The binder covered a surface of the target, a GTP-binding protein, where two helices presented aromatic and aliphatic side chains beside an exposed β-strand. Charged residues bordered this patch.

Target sequence: MKVIIAGSRSIDWPSFIQMWDLLPKEIPKLFTEVVSGGATGPDSHGEIVAKHNGLGVKRFIPSWTTLGKKAGILRNVDMGEYADSAIVFWDGESRGSLHMFEYMKSKDKPAILLTKKGDKFDMEIIGEWK

Starting minibinder, 78 residues: QEEKEEEDGYIVYKYKRKDGRLFMKNQLKFYKALKKLLKKKPNATLEDLRKLAKKYKLPPSEDQDKLIQEYMQKVRNQ

Predicted structure:
Amino acid sequence: MKVIIAGSRSIDWPSFIQMWDLLPKEIPKLFTEVVSGGATGPDSHGEIVAKHNGLGVKRFIPSWTTLGKKAGILRNVDMGEYADSAIVFWDGESRGSLHMFEYMKSKDKPAILLTKKGDKFDMEIIGEWK
Amino acid sequence: QEEKEEEDGYIVYKYKRKDGRLFMKNQLKFYKALKKLLKKKPNATLEDLRKLAKKYKLPPSEDQDKLIQEYMQKVRNQ
């Protein structure tokens, strides 16, 4: 599977690795390529994961100078069309990260929403991961 | 051990490493130990933290150094 790894910029590396550890063990075994939005936080953390799993990375950088304030949303759409699945690391507040998850849901593609609120974590899994 | 290419305007990385599950588990153990070390030795140097990471099978790398430095800055700015 080509998997988007995205999320809220506030999700630091220690939180990211805790949240990653919550994933069902069979899910990371499905990955062939990590799809990254190139932002700080989970986007960058996912690229590090790909590096240490021998996975390719395809980076979708927003065209801020050409597309202005719509660049982030349009990049998410491009990623969602390209990828087979997404794992979104969410702070419960950022709208861009929630959009990425909701886009995949709207396309009937497998998606996981991992939410961190303080010291508590939640995980929503949708679709068939195969 | 890593190659970087561009394909259709995108950056494509090719990696040889296949140790990803141990890497993530070792990161968890390392950051638990790192938090304790910084409480006891707030002035610990990057080299001190690299030595700690090596104990958890996390050898020095550009990524590891960057992640450690970001965490050090976060803790020390609190």

In the starting design, the binder's first and third helices lay against target Trp13, Ile17, Ile48 and their neighbours, while its second strand ran beside target Val57 to Phe60. All structures and binding effects described here were computed, and none was measured experimentally. In each round, a script made replacements in the template, meaning the best design up to that point.

## Round 1

The replacements p.Tyr15Ala/p.Phe23Leu altered binder Tyr15, which rested on target Lys51, and binder Phe23, which lay against target Trp13, Ile48 and His52. In the prediction, the variant seemed to bind far less strongly than the template. Neither new residue kept a stable contact, suggesting that the smaller side chains could not fill the space left by the rings.

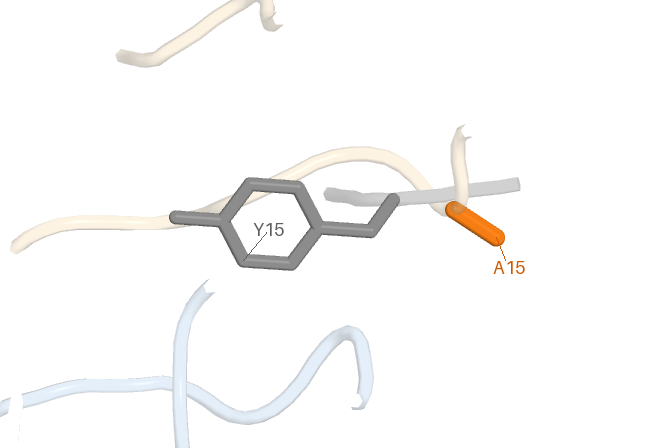
Close-up of p.Tyr15Ala, with the old binder overlaid on the new pose, the old side chain gray and the new orange; target residues, blue elsewhere, are too distant to appear. Only one of the repeated predictions is pictured each time, with dashes for its possible hydrogen bonds; the description keeps to bonds found in a majority of the models.

## Round 2

The set p.Ile11Glu/p.Tyr15Gln/p.Arg17Phe/p.Phe23Leu changed the same two aromatics, along with binder Ile11 and Arg17, which grazed the target strand and the loop before it. When these replacements were made, predicted binding went down sharply. The binder shifted, and of the new residues only Leu23 held a contact, with target His52. Loss of the two rings was again a plausible cause.

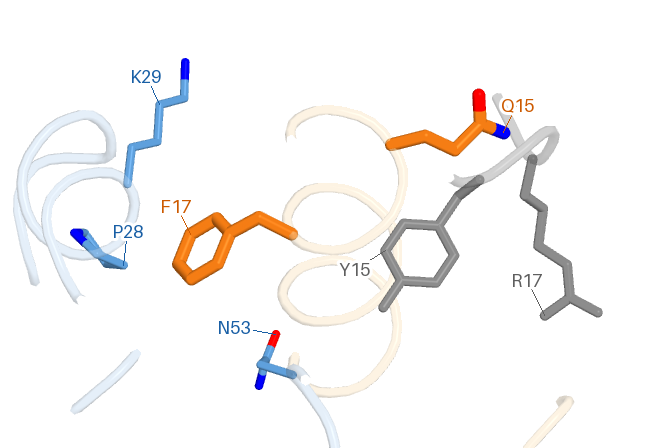
The p.Tyr15Gln/p.Arg17Phe sites with target Pro28, Lys29 and Asn53, the old binder overlaid on the new pose.

## Round 3

In p.Ile11Val/p.Val12Tyr/p.Asp19Met/p.Leu67Phe, the first three positions had only glancing contacts, whereas binder Leu67 sat on target Trp13 and Ile48. After these replacements, computed affinity was about the same, and the template was kept. Binder Phe67 retained both partners and reached target His45, but the salt bridge from binder Asp63 to target Lys51 disappeared. The site appeared to accept a larger hydrophobic residue, with gain and loss perhaps cancelling.

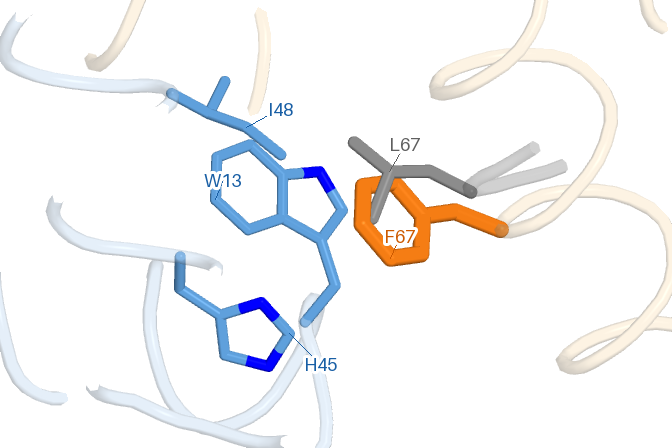
The p.Leu67Phe site with target Trp13, His45 and Ile48.

## Round 4

The replacements p.Phe23Lys/p.Asp63Lys/p.Leu67Glu affected binder Phe23 and Leu67, both against target Trp13 and Ile48, and binder Asp63, paired with target Lys51. Carrying them, the binder was predicted to attach far less firmly. No reliable pose emerged. Charges on a hydrophobic patch and a lysine facing another lysine could each have contributed.

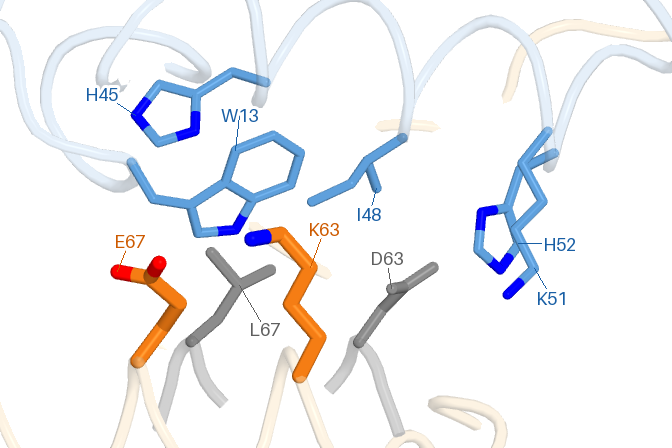
The p.Asp63Lys/p.Leu67Glu sites, overlaid on the earlier pose, with target Trp13, His45, Ile48, Lys51 and His52.

## Round 5

Of the residues changed by p.Ile11Val/p.Asp19Gly/p.Leu28Val/p.Ala44Pro, only binder Leu28 made substantial contact, with target Gln18 and Asp21. The predicted outcome relative to the template was a large loss. The binder could not be placed with confidence, so contacts offered no explanation. Valine is shorter than leucine and less suited to a helix, and the glycine or proline may also have disturbed the fold.

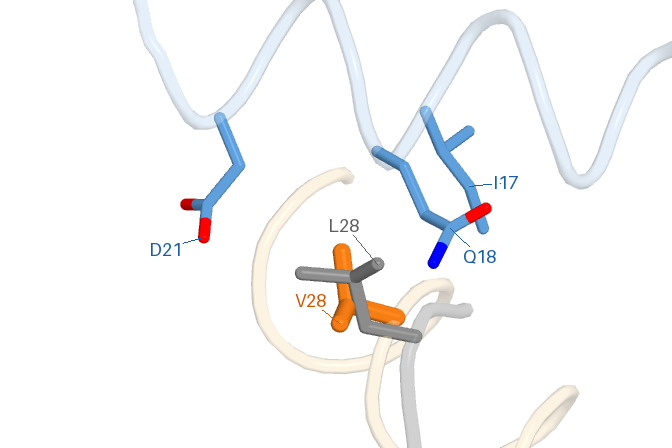
The p.Leu28Val site with target Ile17, Gln18 and Asp21.

## Round 6

The set p.Phe23Asn/p.Gln27Leu/p.Leu28Ile/p.Asp63Gln revisited three interface positions and added binder Gln27, which hydrogen-bonded to target Trp13 and touched target Ile17. Once these were in the sequence, modelled affinity was much lower. The binding geometry was uncertain, probably because an aromatic ring, a hydrogen-bonding group and a complementary charge were removed together.

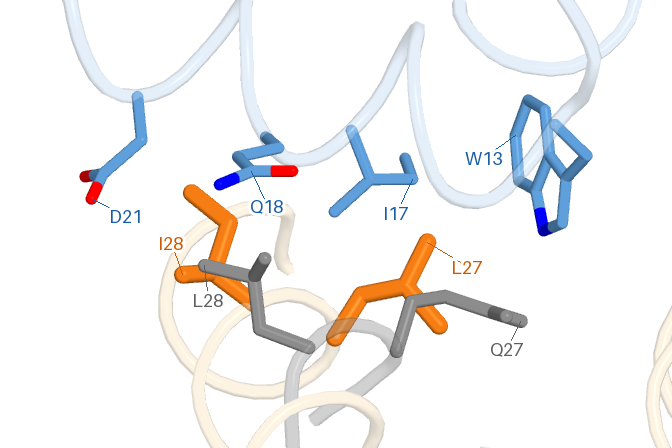
The p.Gln27Leu/p.Leu28Ile sites with target Trp13, Ile17, Gln18 and Asp21.

## Round 7

The pair p.Tyr13Ile/p.Lys18Arg replaced binder Tyr13, which lay on target Val57 and Arg59 and hydrogen-bonded to the latter, and binder Lys18, which brushed target His52 to Gly54. This variant seemed, by prediction, to bind more strongly, and it became the template.

Binder Ile13 packed against target Val57 and formed a backbone hydrogen bond with it, while another backbone bond joined binder Gly9 to target Ile61. Binder Arg18 remained peripheral. Because β-branched residues favor extended backbones, isoleucine may have improved pairing between the strands, although its effect was not isolated.

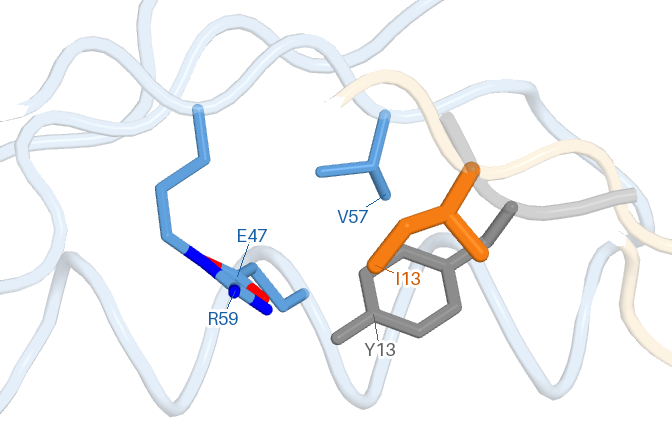
The p.Tyr13Ile site with target Glu47, Val57 and Arg59.

## Round 8

The replacements p.Ile13Tyr/p.Gln27Tyr/p.Leu28Val/p.Asp63Glu changed residues whose target partners included Val57, Trp13, Gln18 and Lys51, respectively. With these changes made, predicted binding fell steeply. No dependable complex was obtained. Restoring tyrosine may have undone the strand pairing, and a bulky ring at binder position 27 may have crowded target Trp13.

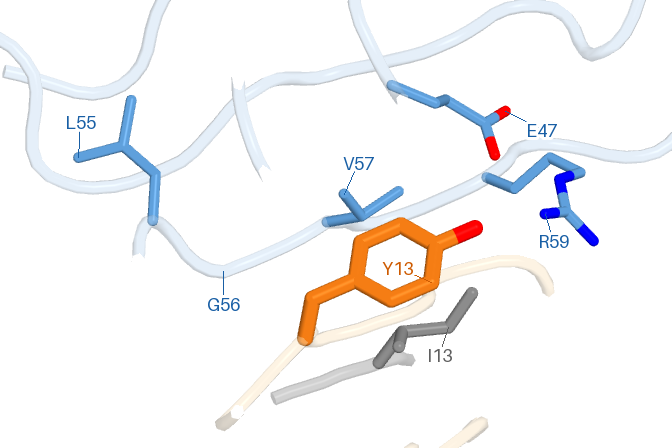
The p.Ile13Tyr site, overlaid on the earlier pose, with target Glu47, Leu55, Gly56, Val57 and Arg59.

## Round 9

Before p.Gly9Tyr/p.Tyr15His/p.Arg21Thr/p.Asp63Trp, binder Tyr15 touched target Ala50, Lys51, Gly54 and Val57. Binder Gly9 bonded to target Ile61, Arg21 grazed target Asn53, and Asp63 paired with target Lys51. After the replacements, computed affinity was far lower.

Binder Tyr9 kept the backbone bond, and His15 covered less of the target, though it bonded to the backbone of target Leu55. Binder Trp63 traded the salt bridge for contact with target Trp13 and Ile48, while binder Met24 and Leu67 lost some packing. The new contacts apparently did not make up for those lost.

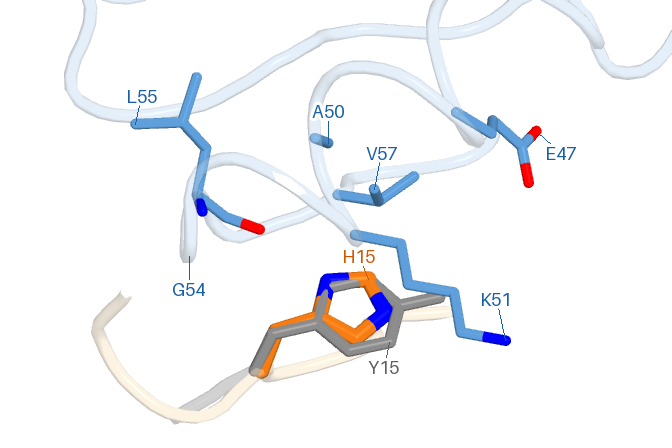
The p.Tyr15His site with target Glu47, Ala50, Lys51, Gly54, Leu55 and Val57.

## Round 10

All the residues changed by p.Met24Gln/p.Gln27Ala/p.Tyr31His/p.Leu67Val touched target Trp13, and binder Met24 also reached target Phe16, Ile17, Trp20 and Val49. With this set, the binder was expected to attach much less firmly. Its position was unresolved, plausibly because smaller or more polar side chains covered the hydrophobic patch poorly.

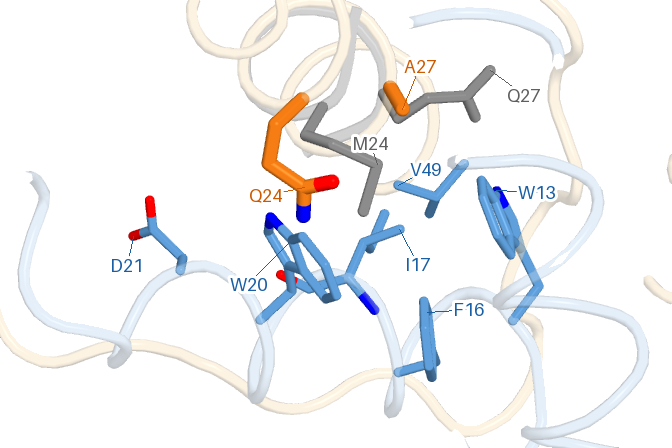
The p.Met24Gln/p.Gln27Ala sites, overlaid on the earlier pose, with target Trp13, Phe16, Ile17, Trp20, Asp21 and Val49.

## Round 11

In p.Val12Thr/p.Tyr31Trp/p.Asp63Glu, binder Val12 had skimmed the target strand, Tyr31 had rested on target Trp13, Pro14 and Ile17, and Asp63 had paired with target Lys51. The predicted outcome was a gain, and the variant became the template.

Binder Trp31 met the same partners with a larger ring. Binder Glu63 kept the salt bridge, touched target Ile48 and hydrogen-bonded to target His52, although binder Met24 lost contact with target Trp13 and Phe16. Both the broader ring and the longer reach of glutamate could have helped, but their contributions were not separated.

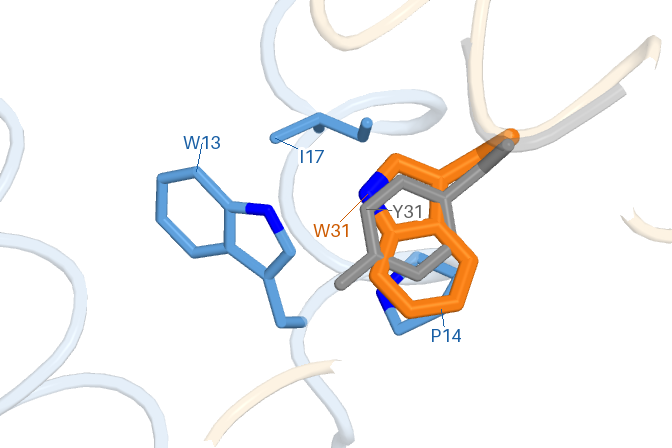
The p.Tyr31Trp site with target Trp13, Pro14 and Ile17.

## Round 12

The set p.Asp8Val/p.Thr12Val/p.Phe23Lys/p.Gln69Trp altered three positions with little or no contact, plus binder Phe23, seated against target Trp13, Ile48 and His52. Once it was introduced, predicted affinity was far lower. There was no trustworthy pose, as with the same lysine in round 4, making the exchange of ring for charge the likeliest cause.

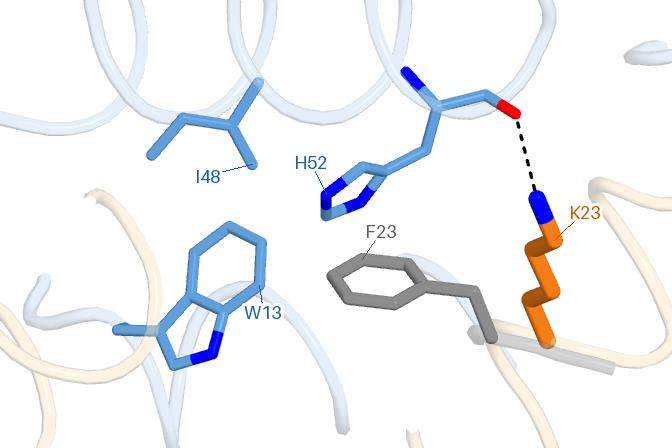
The p.Phe23Lys site with target Trp13, Ile48 and His52.

## Round 13

The replacements p.Lys16Pro/p.Glu62Asp/p.Gln64Leu involved binder Lys16, which brushed target Gly54, and two helix residues without lasting contacts. The modelled variant seemed to bind about as strongly as the template, which was retained. The new residues stayed peripheral, consistent with this result, although binder Leu28 lost contact with target Gln18.

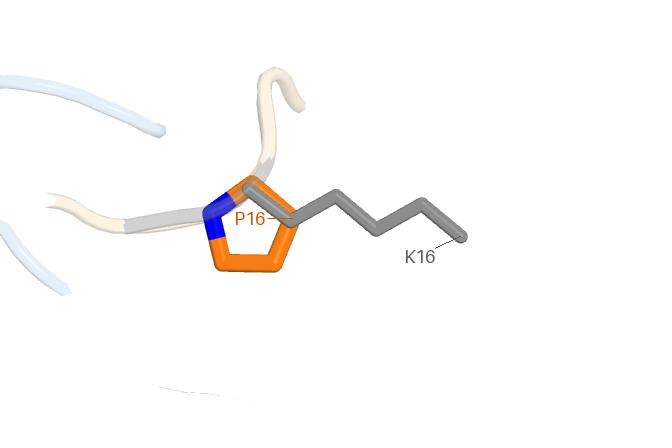
The p.Lys16Pro site, with no target residue near enough to draw.

## Round 14

The set p.Ile13Tyr/p.Gln27Tyr/p.Leu67Glu replaced binder Ile13, paired with target Val57, and binder Gln27 and Leu67, both touching target Trp13. When it was made, computed binding dropped greatly. No convincing pose was found. Both tyrosines had also featured in round 8, and the glutamate probably suited the hydrophobic surface poorly.

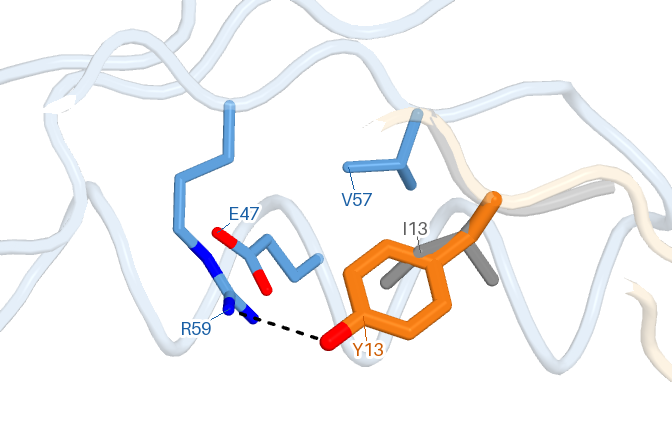
The p.Ile13Tyr site with target Glu47, Val57 and Arg59.

## Round 15

Before p.Ile13Pro/p.Tyr15Val/p.Glu63Lys, binder Ile13 bonded to target Val57, Tyr15 lay on target Ala50, Lys51 and Gly54, and Glu63 engaged target Ile48, Lys51 and His52. Afterwards, predicted affinity was much lower.

The binder slid, with its Gly9 bonding to target Arg59 instead of Ile61 and its Pro13 lying on target Gly54 to Gly56. Binder Val15 had no stable partner, and Lys63 merely grazed target Ile48. Proline lacks the amide hydrogen used in strand pairing, which may explain the slip, and the charge reversal probably added to the loss.

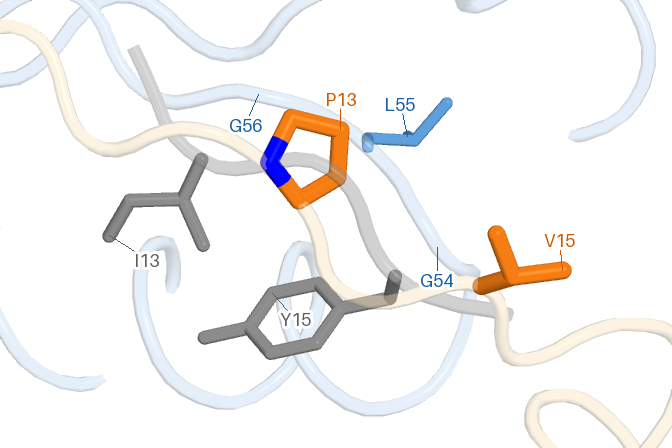
The p.Ile13Pro/p.Tyr15Val sites with target Gly54, Leu55 and Gly56, the old binder overlaid on the new pose.

## Round 16

Among the residues changed by p.Lys4Val/p.Lys16Pro/p.Lys29Arg/p.Gln64Leu, only binder Lys16 made even a light contact, with target Gly54. Carrying these replacements, the binder was predicted to attach more firmly, and it became the template.

The new residues added no contacts, and binder Tyr10 lost its contact with target Phe60, so the interface did not explain the gain. Since two replacements were shared with the neutral round 13, binder Val4 or Arg29 may have helped indirectly, perhaps by steadying the fold.

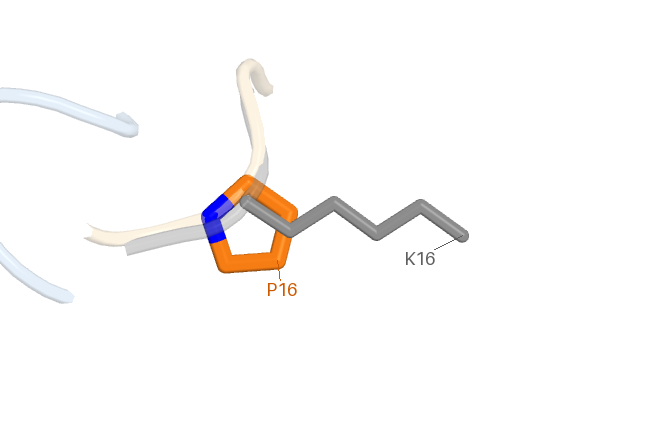
The p.Lys16Pro site, without target residues in drawing range.

## Round 17

The pair p.Gly20Leu/p.Gln27Phe replaced binder Gly20, whose backbone bonded to target Asn53, and binder Gln27, which bonded to target Trp13. Against the template, the computed outcome was a large loss. Binder Leu20 touched target Pro28 and Asn53, and Phe27 touched target Trp13 and Ile17, but both hydrogen bonds vanished, as did that between binder Glu63 and target His52. Binder Arg21 also approached the like-charged target Lys29. The added bulk appeared to cost more in polar interactions than it returned in packing.

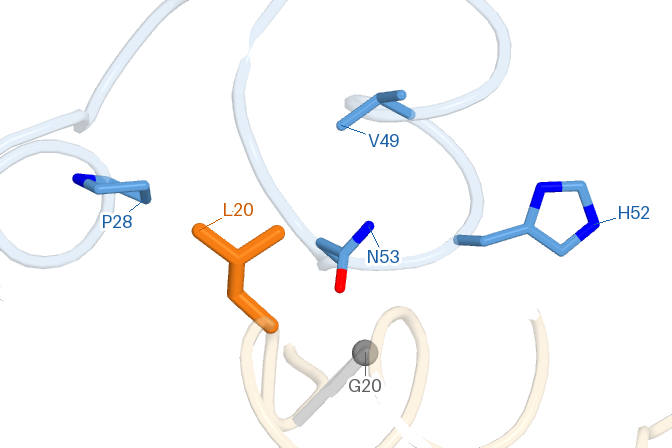
The p.Gly20Leu site with target Pro28, Val49, His52 and Asn53.

## Round 18

The replacements p.Ile13Trp/p.Leu67Tyr altered binder Ile13, on target Val57, and binder Leu67, on target Trp13 and Ile48. Once both were present, modelled affinity was lower. Binder Trp13 nevertheless kept the backbone bond and reached target Glu47 and Arg59, while binder Tyr67 hydrogen-bonded to target His45. These contacts did not account for the decline, though the larger rings may have introduced strain.

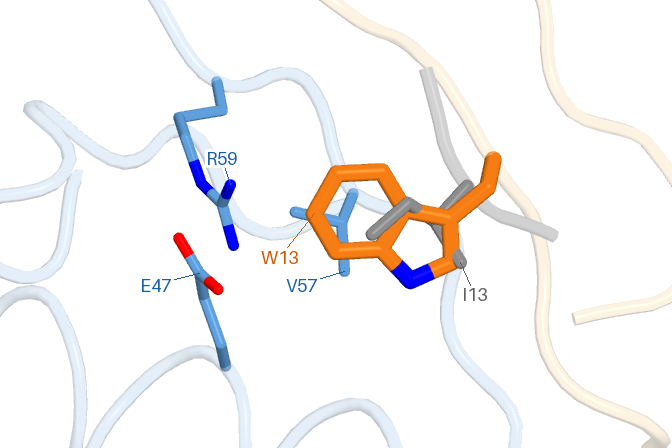
The p.Ile13Trp site with target Glu47, Val57 and Arg59.

## Round 19

The set p.Asp19Asn/p.Phe23Leu/p.Gln27Ala/p.Lys35Asp changed two marginal residues together with binder Phe23, on target Trp13 and His52, and binder Gln27, on target Trp13 and Ile17. In the prediction, the variant seemed to bind far less strongly than the template. Of the new residues, only Ala27 held a contact, with target Ile17. Uncovering target Trp13 and losing the hydrogen bond to it were the likely reasons.

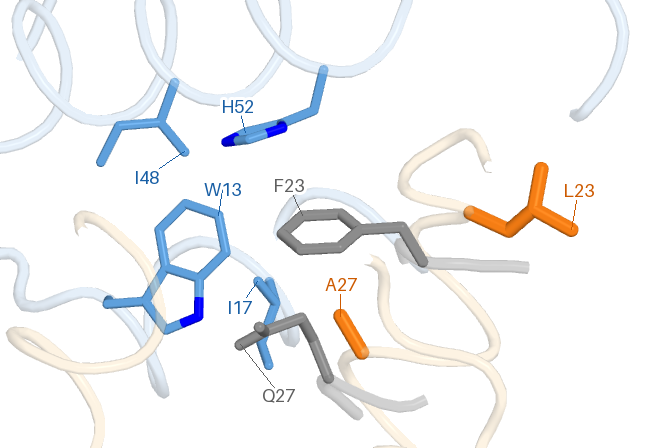
The p.Phe23Leu/p.Gln27Ala sites with target Trp13, Ile17, Ile48 and His52.

## Final design and target preferences

The best design came from round 16 and was predicted to bind far better than the start, with a confidently modelled interface. It combined the replacements of rounds 7, 11 and 16: p.Lys4Val/p.Val12Thr/p.Tyr13Ile/p.Lys16Pro/p.Lys18Arg/p.Lys29Arg/p.Tyr31Trp/p.Asp63Glu/p.Gln64Leu.

Final sequence: QEEVEEEDGYITIKYPRRDGRLFMKNQLRFWKALKKLLKKKPNATLEDLRKLAKKYKLPPSEELDKLIQEYMQKVRNQ

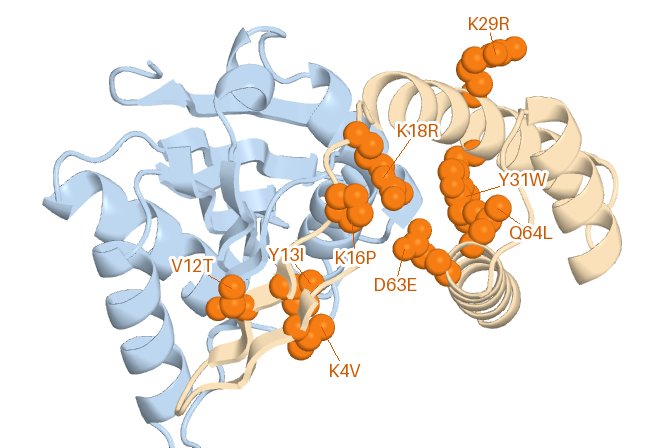
The final complex, with the target pale blue, the binder pale orange and side chains differing from the start as orange spheres.

Because replacements always came in groups, preferences at single positions remained inferences. The predictions favored a largely hydrophobic cover over target Trp13, Pro14, Ile17 and Ile48. The binder supplied it with aromatic rings at positions 23 and 31, methionine at 24 and leucine at 28 and 67, with phenylalanine tolerated at 67. Polar partners completed this surface: binder Gln27 for target Trp13, and an acid at position 63, glutamate in the best design, for target Lys51 and His52.

Along target Val57 to Ile61, the predictions favored backbone pairing through binder positions 9, 11 and 13, with β-branched isoleucine at 13. Nearby, they favored binder Tyr15 against target Lys51 and a compact Gly20 beside target Asn53. They disfavored variants that removed the ring at binder position 15 or 23, replaced Gln27, enlarged Gly20, placed proline or a large aromatic at 13, put charge at 23 or 67, or gave up the acid at 63.